# Shaping a minibinder for the YqeY-like protein

The binder covered a largely helical surface of the YqeY-like protein, where small and nonpolar side chains lay among charged arginines and glutamates. It was a 72-residue miniprotein that met this surface with helices 1, 2 and 4. All structures and binding effects were computed, not measured.

Target sequence: MLIKQIKSDQEDARRAKAALTATLLTTLIGEAMMVAKNDQREAPTDDEVKEVIGRFVKGIRDTRAALEKAGTPADDPRLVTLEEERLVLVRYLPQQLTEAELTSIVTGILEADAKADMKSVMSALKGKYAGQYDGKLASTIVKKALGL

Starting binder and first lead: QNVEDMTPEEKSALALAGFRRWMEAGVDMNELLDAAERSDDPERAIEDFLRAYGVPPELVEYFGMFVHAAMQ

Residues below belong to the binder unless marked as the target's.

## 1. F19Y and F66L

Phe19 lay against target Thr23, Leu24, Thr27 and Glu85, while Phe66 covered target Thr27, Gly30 and Glu31. In this mutant, the binder's predicted hold was far stronger, and it became the current lead.

Tyr19 kept the ring's contacts and added a hydrogen bond to target Glu85, while Leu66 still reached target Thr27 and Gly30. The new hydroxyl, a better fit of the smaller leucine, or both could have been responsible.

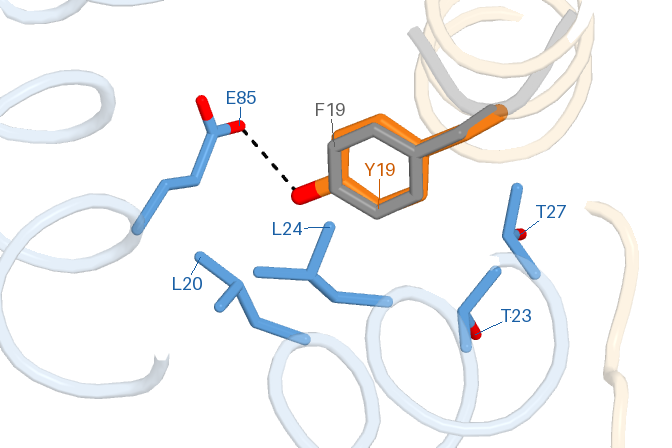
F19Y beside target Leu20, Thr23, Leu24, Thr27 and Glu85, with the old side chain gray, the new one orange and target residues blue. Throughout, dashed lines are the polar contacts of just the one model drawn; the discussion ignores those that don't recur across predictions.

## 2. K11R

Lys11 only grazed target Glu31 and Asn38. The K11R change was predicted to be neutral for binding and was not kept. Arg11 brushed target Glu31, probably too lightly to matter, and Ser12 lost a hydrogen bond to that glutamate.

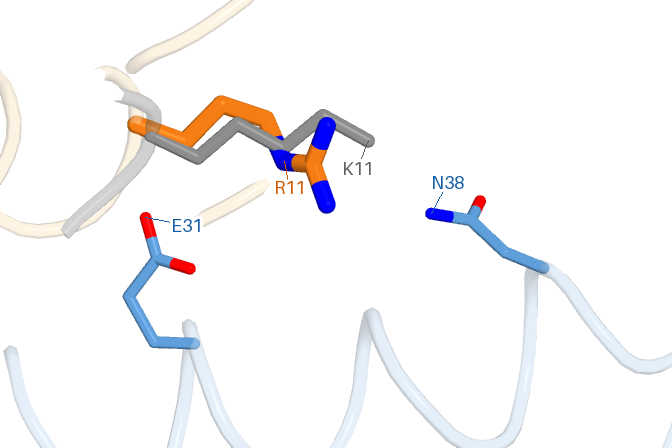
K11R beside target Glu31 and Asn38.

## 3. R20K, M65I and A70I

Arg20 formed a salt bridge with target Glu85, Met65 touched target Met34, and Ala70 sat against target Thr26 and Ile29. The computed call was far worse than the current lead.

The replacements kept those partners, but Ser12 lost its hydrogen bonds to target Glu31, and Leu16 left target Gly59. Branched isoleucine may have shifted the binder's seating, though no edit could be blamed alone.

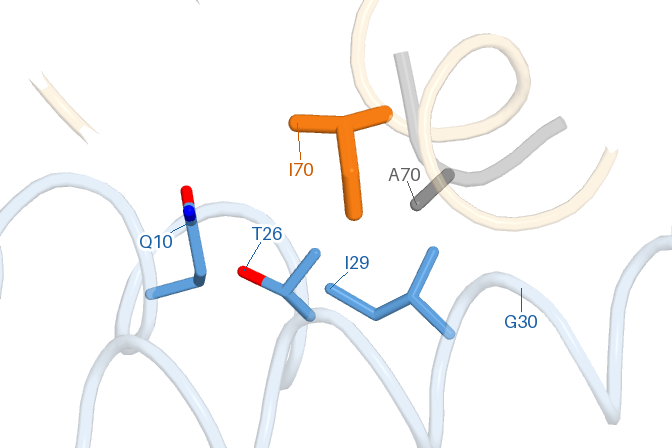
A70I beside target Gln10, Thr26, Ile29 and Gly30.

## 4. N30P, E37D and L66V

Asn30 hydrogen-bonded to target Arg14, Glu37 paired with the same arginine, and Leu66 touched target Thr27 and Gly30. The bottom line was poorer predicted binding.

Asp37 preserved the salt bridge, but Pro30 lacked the asparagine's hydrogen bonds, and Val66 reached only target Gly30. Helix 1 also lost hydrogen bonds. Any of these losses could have contributed.

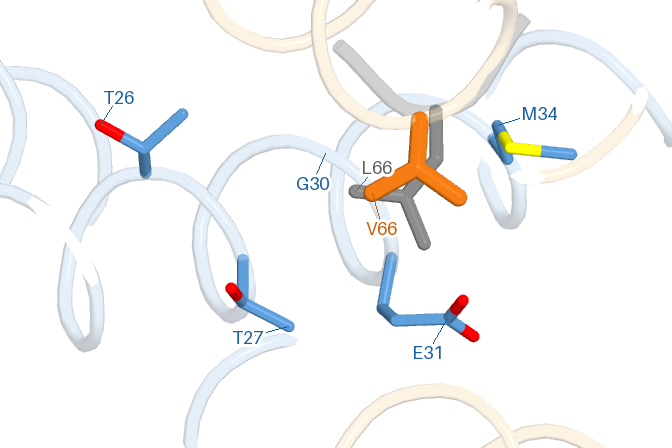
L66V beside target Thr26, Thr27, Gly30, Glu31 and Met34.

## 5. E9S and A70E

Glu9 leaned on target Arg55, and Ala70 on target Thr26 and Ile29. This mutant was expected to bind more weakly than the current lead.

Ser9 scarcely reached the arginine, while Glu70 placed a charge beside the target's nonpolar Ile29, plausibly at a cost in desolvation. The polar contacts around target Arg14 also thinned.

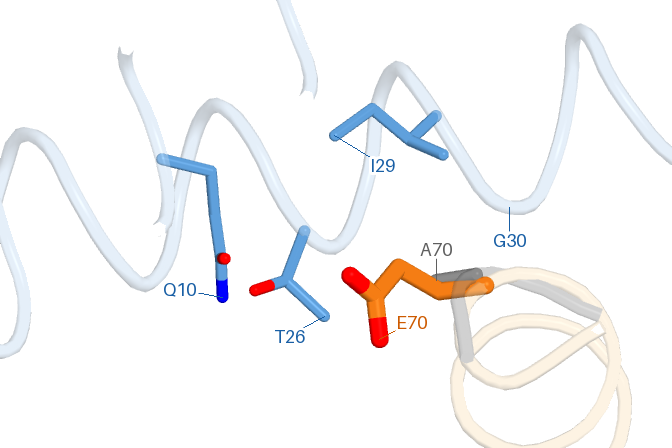
A70E beside target Gln10, Thr26, Ile29 and Gly30.

## 6. D34P

Asp34 formed a salt bridge with target Arg14. D34P was flagged as making little difference to predicted affinity, so the current lead stood. Pro34 hardly met the arginine, but Met29 gained contact with it. The bridge seemed dispensable, perhaps because Asn30 and Glu37 still engaged the same partner.

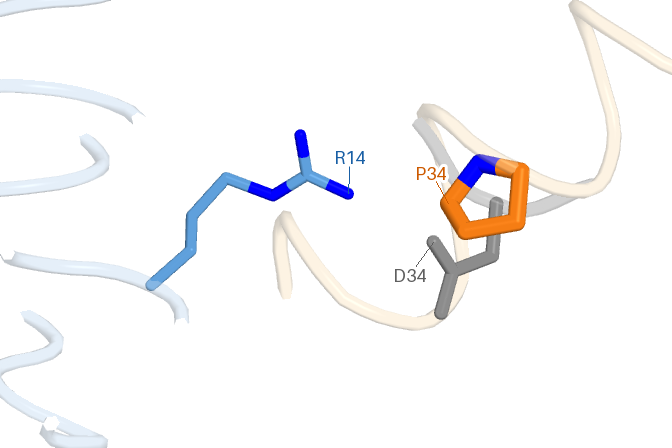
D34P beside target Arg14.

## 7. P8A

Pro8 rested against target Arg55 and hydrogen-bonded to it through the backbone. In the P8A mutant, the modelled hold was essentially unchanged, and the edit was dropped. Ala8 kept the contact without the hydrogen bond, suggesting that neither the ring nor that bond mattered much.

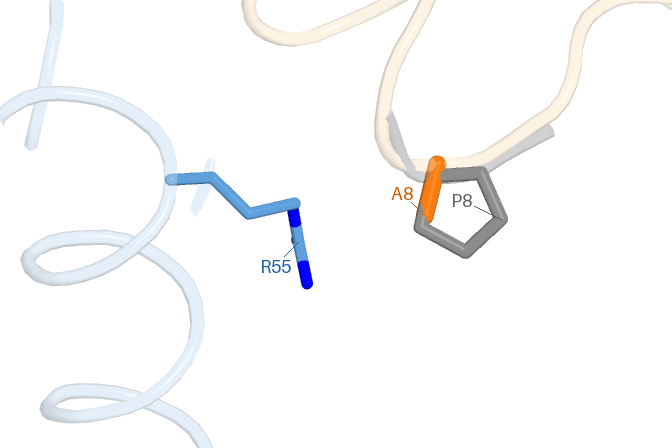
P8A beside target Arg55.

## 8. A15Q, M29N and A69Y

Ala15 touched target Phe56, Met29 lay across target Thr23 and Thr26, and Ala69 met target Met34. Together, the changes were predicted to hurt binding severely.

Gln15 gained hydrogen bonds to the target's Arg55 and Val52 backbone, and Tyr69 spread over target Met33, Met34 and Lys37. However, Asn29 traded nonpolar contact for a hydrogen bond to target Thr26, and Pro8 and Glu9 left target Arg55. Lost packing or added bulk may have outweighed the new bonds.

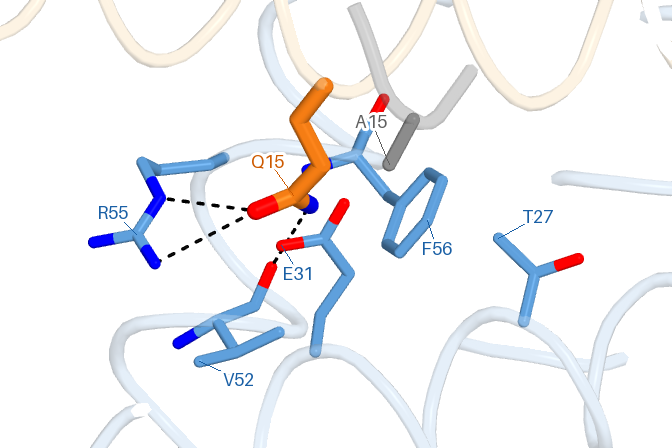
A15Q beside target Thr27, Glu31, Val52, Arg55 and Phe56.

## 9. R20H and N30D

Arg20 paired with target Glu85, and Asn30 hydrogen-bonded to the backbone and side chain of target Arg14. The call on predicted binding was worse.

His20 replaced the salt bridge with a hydrogen bond, whereas Asp30 gained a salt bridge but lost the bond to the target backbone. Mostly uncharged histidine may have suited glutamate less well, and aspartate lacked asparagine's hydrogen-bond donor.

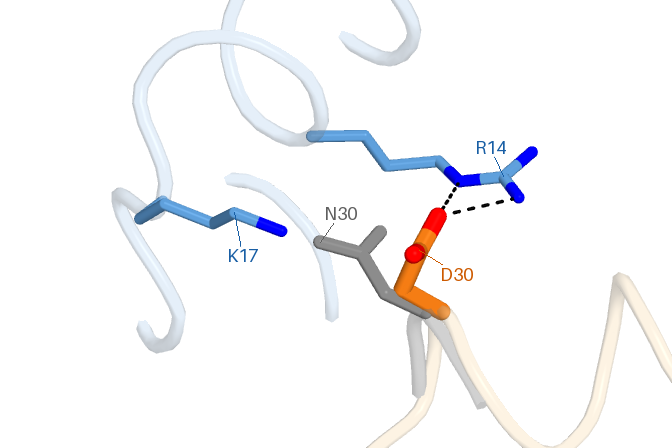
N30D beside target Arg14 and Lys17.

## 10. A15H

Ala15 presented its methyl group to target Phe56. The bottom line on A15H was improved predicted binding, and this mutant became the current lead.

His15 instead lay against target Glu31 and hydrogen-bonded to it, a likely source of the gain. Helix 4 also adjusted, with Tyr62 and Leu66 replacing Met65 and Ala69 against target Met34.

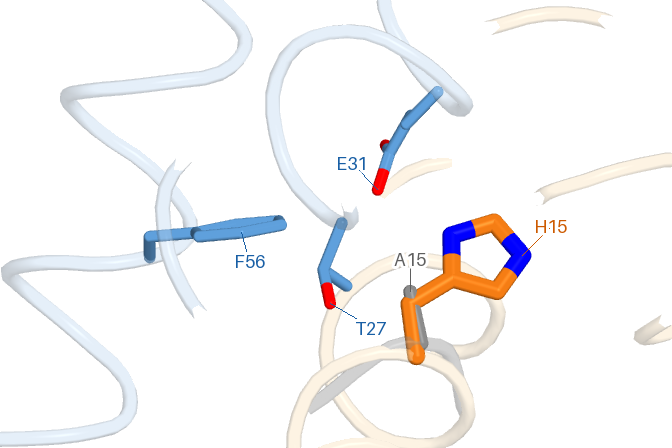
A15H beside target Thr27, Glu31 and Phe56.

## 11. L66V

Leu66 now spanned target Gly30, Glu31 and Met34. The L66V mutant was expected to bind more weakly than the current lead. Val66 retained only target Gly30, so in this background the shorter side chain apparently lacked the necessary reach.

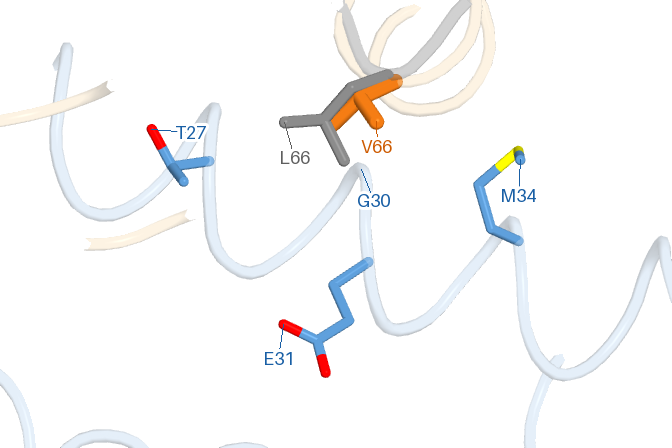
L66V beside target Thr27, Gly30, Glu31 and Met34.

## 12. F63M and L66V

Phe63 had no lasting contact with the target, while Leu66 covered target Gly30, Glu31 and Met34. The pair was flagged for a predicted loss of affinity.

Met63 also stayed clear of the target, and Val66 met target Gly30 and Met34. New contacts from Trp22 and Ala69 apparently did not offset the shortening at position 66.

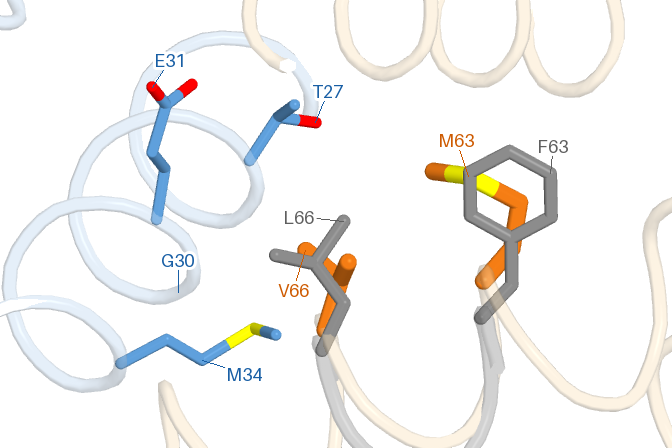
L66V and F63M with target Thr27, Gly30, Glu31 and Met34.

## 13. E9Y and Q72E

Glu9 lay against target Arg55, and the backbone of the terminal Gln72 hydrogen-bonded to target Lys7. In this mutant, the predicted hold was weaker.

Glu72 kept the backbone bond, while Tyr9 moved to target Lys58. Removing an acidic neighbour of target Arg55 may have been costly, as in mutant 5, though neither mutant isolated that effect.

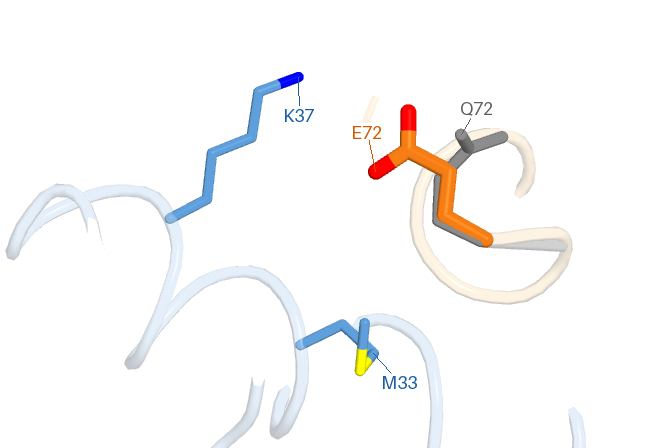
Q72E with target Met33 and Lys37.

## 14. H15A, W22M and F63M

His15 hydrogen-bonded to target Glu31, Trp22 skimmed target Thr23 and Thr27, and Phe63 had no stable target partner. The combined change was predicted to help binding, making this the current lead.

Ala15 returned to target Phe56, Met22 settled against target Thr23, and Met63 grazed target Thr27. Ser12 regained its backbone bond to target Glu31, while Asp34 and Glu37 lost their bridges to target Arg14. Flexible methionines may have allowed a closer fit that made histidine unnecessary, but the edits' shares were unresolved.

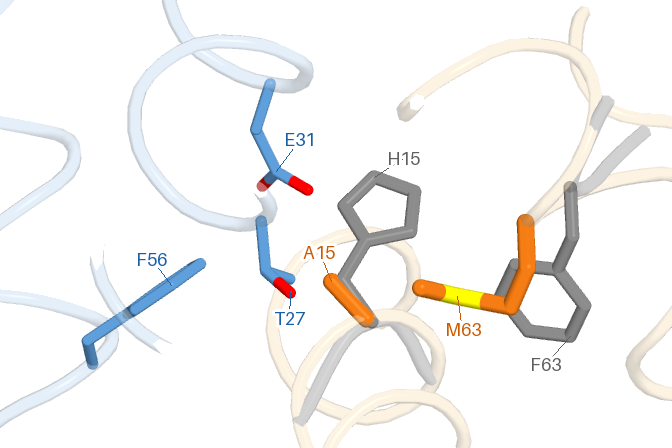
H15A and F63M with target Thr27, Glu31 and Phe56.

## 15. K11Q, S12A and M23R

Lys11 brushed target Glu31 and Asn38, Ser12 hydrogen-bonded to target Glu31 and Arg55, and Met23 touched target Ala19, Leu20 and Thr23. The computed call was no real difference, and the current lead stayed.

Gln11 remained peripheral, Ala12 lost the hydrogen bonds, and Arg23 formed a salt bridge with target Glu85. Gains and losses may have cancelled.

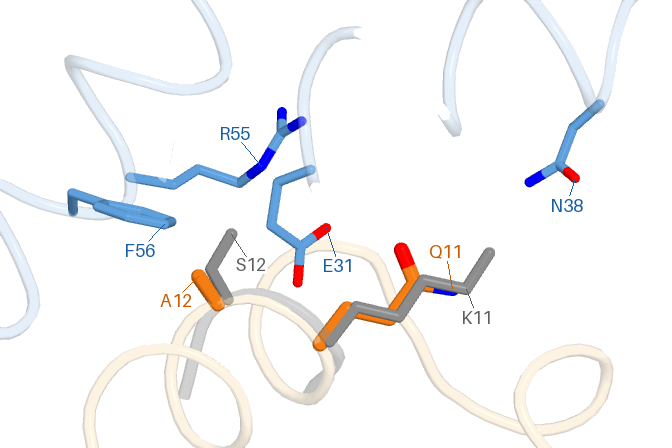
S12A and K11Q beside target Glu31, Asn38, Arg55 and Phe56.

## 16. K11H, L14K and L66V

Lys11 skimmed target Glu31 and Asn38, Leu14 lacked a consistent target contact, and Leu66 rested on target Gly30 and Glu31. The bottom line was that predicted binding was about the same, and the edits were not kept.

His11 and Lys14 engaged little or not at all, and Ser12 lost its bonds to target Glu31. Val66 here reached target Thr27, Gly30 and Met34, which may explain why valine was tolerated in this setting.

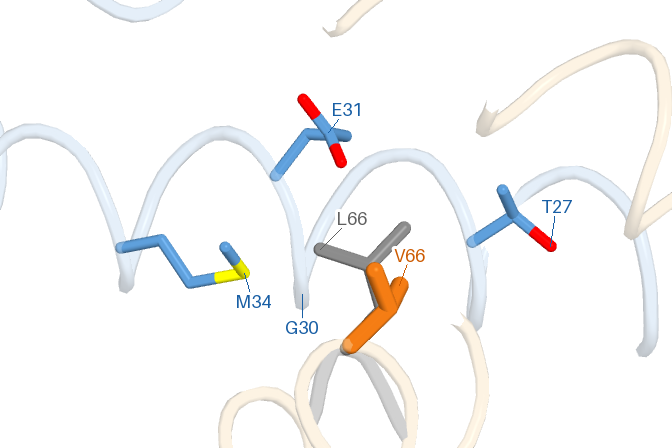
L66V beside target Thr27, Gly30, Glu31 and Met34.

## What the target wanted from a binder

Mutant 14 was the overall best, with far better predicted binding than the start. It carried F19Y, W22M, F63M and F66L.

Final sequence: QNVEDMTPEEKSALALAGYRRMMEAGVDMNELLDAAERSDDPERAIEDFLRAYGVPPELVEYMGMLVHAAMQ

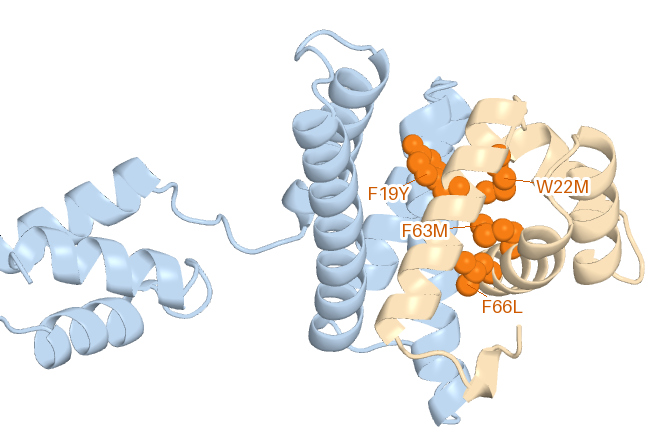
The final complex, with the target pale blue, the binder pale orange and the side chains that differ from the start as orange spheres.

On helix 1, the predictions favored Tyr19, with its ring against target Thr23, Leu24 and Thr27 and its hydroxyl joining Arg20 at target Glu85. Leu16 covered target Phe56, flexible Met22 met target Thr23, and acidic Glu9 lay beside target Arg55. Position 15 accepted alanine or histidine, depending on the background.

On helix 2, the favored designs kept nonpolar Met29 over target Thr23 and Thr26 and the amide of Asn30 at target Arg14, where salt bridges seemed expendable. On helix 4, they placed leucine at 66 over target Gly30, methionine at 63, and small residues at 69 and 70.

The predictions usually disfavored valine at 66. They also argued against bulk at 69 or 70 and against replacing Glu9, Arg20, Met29 or Asn30, although that evidence came only from combined edits.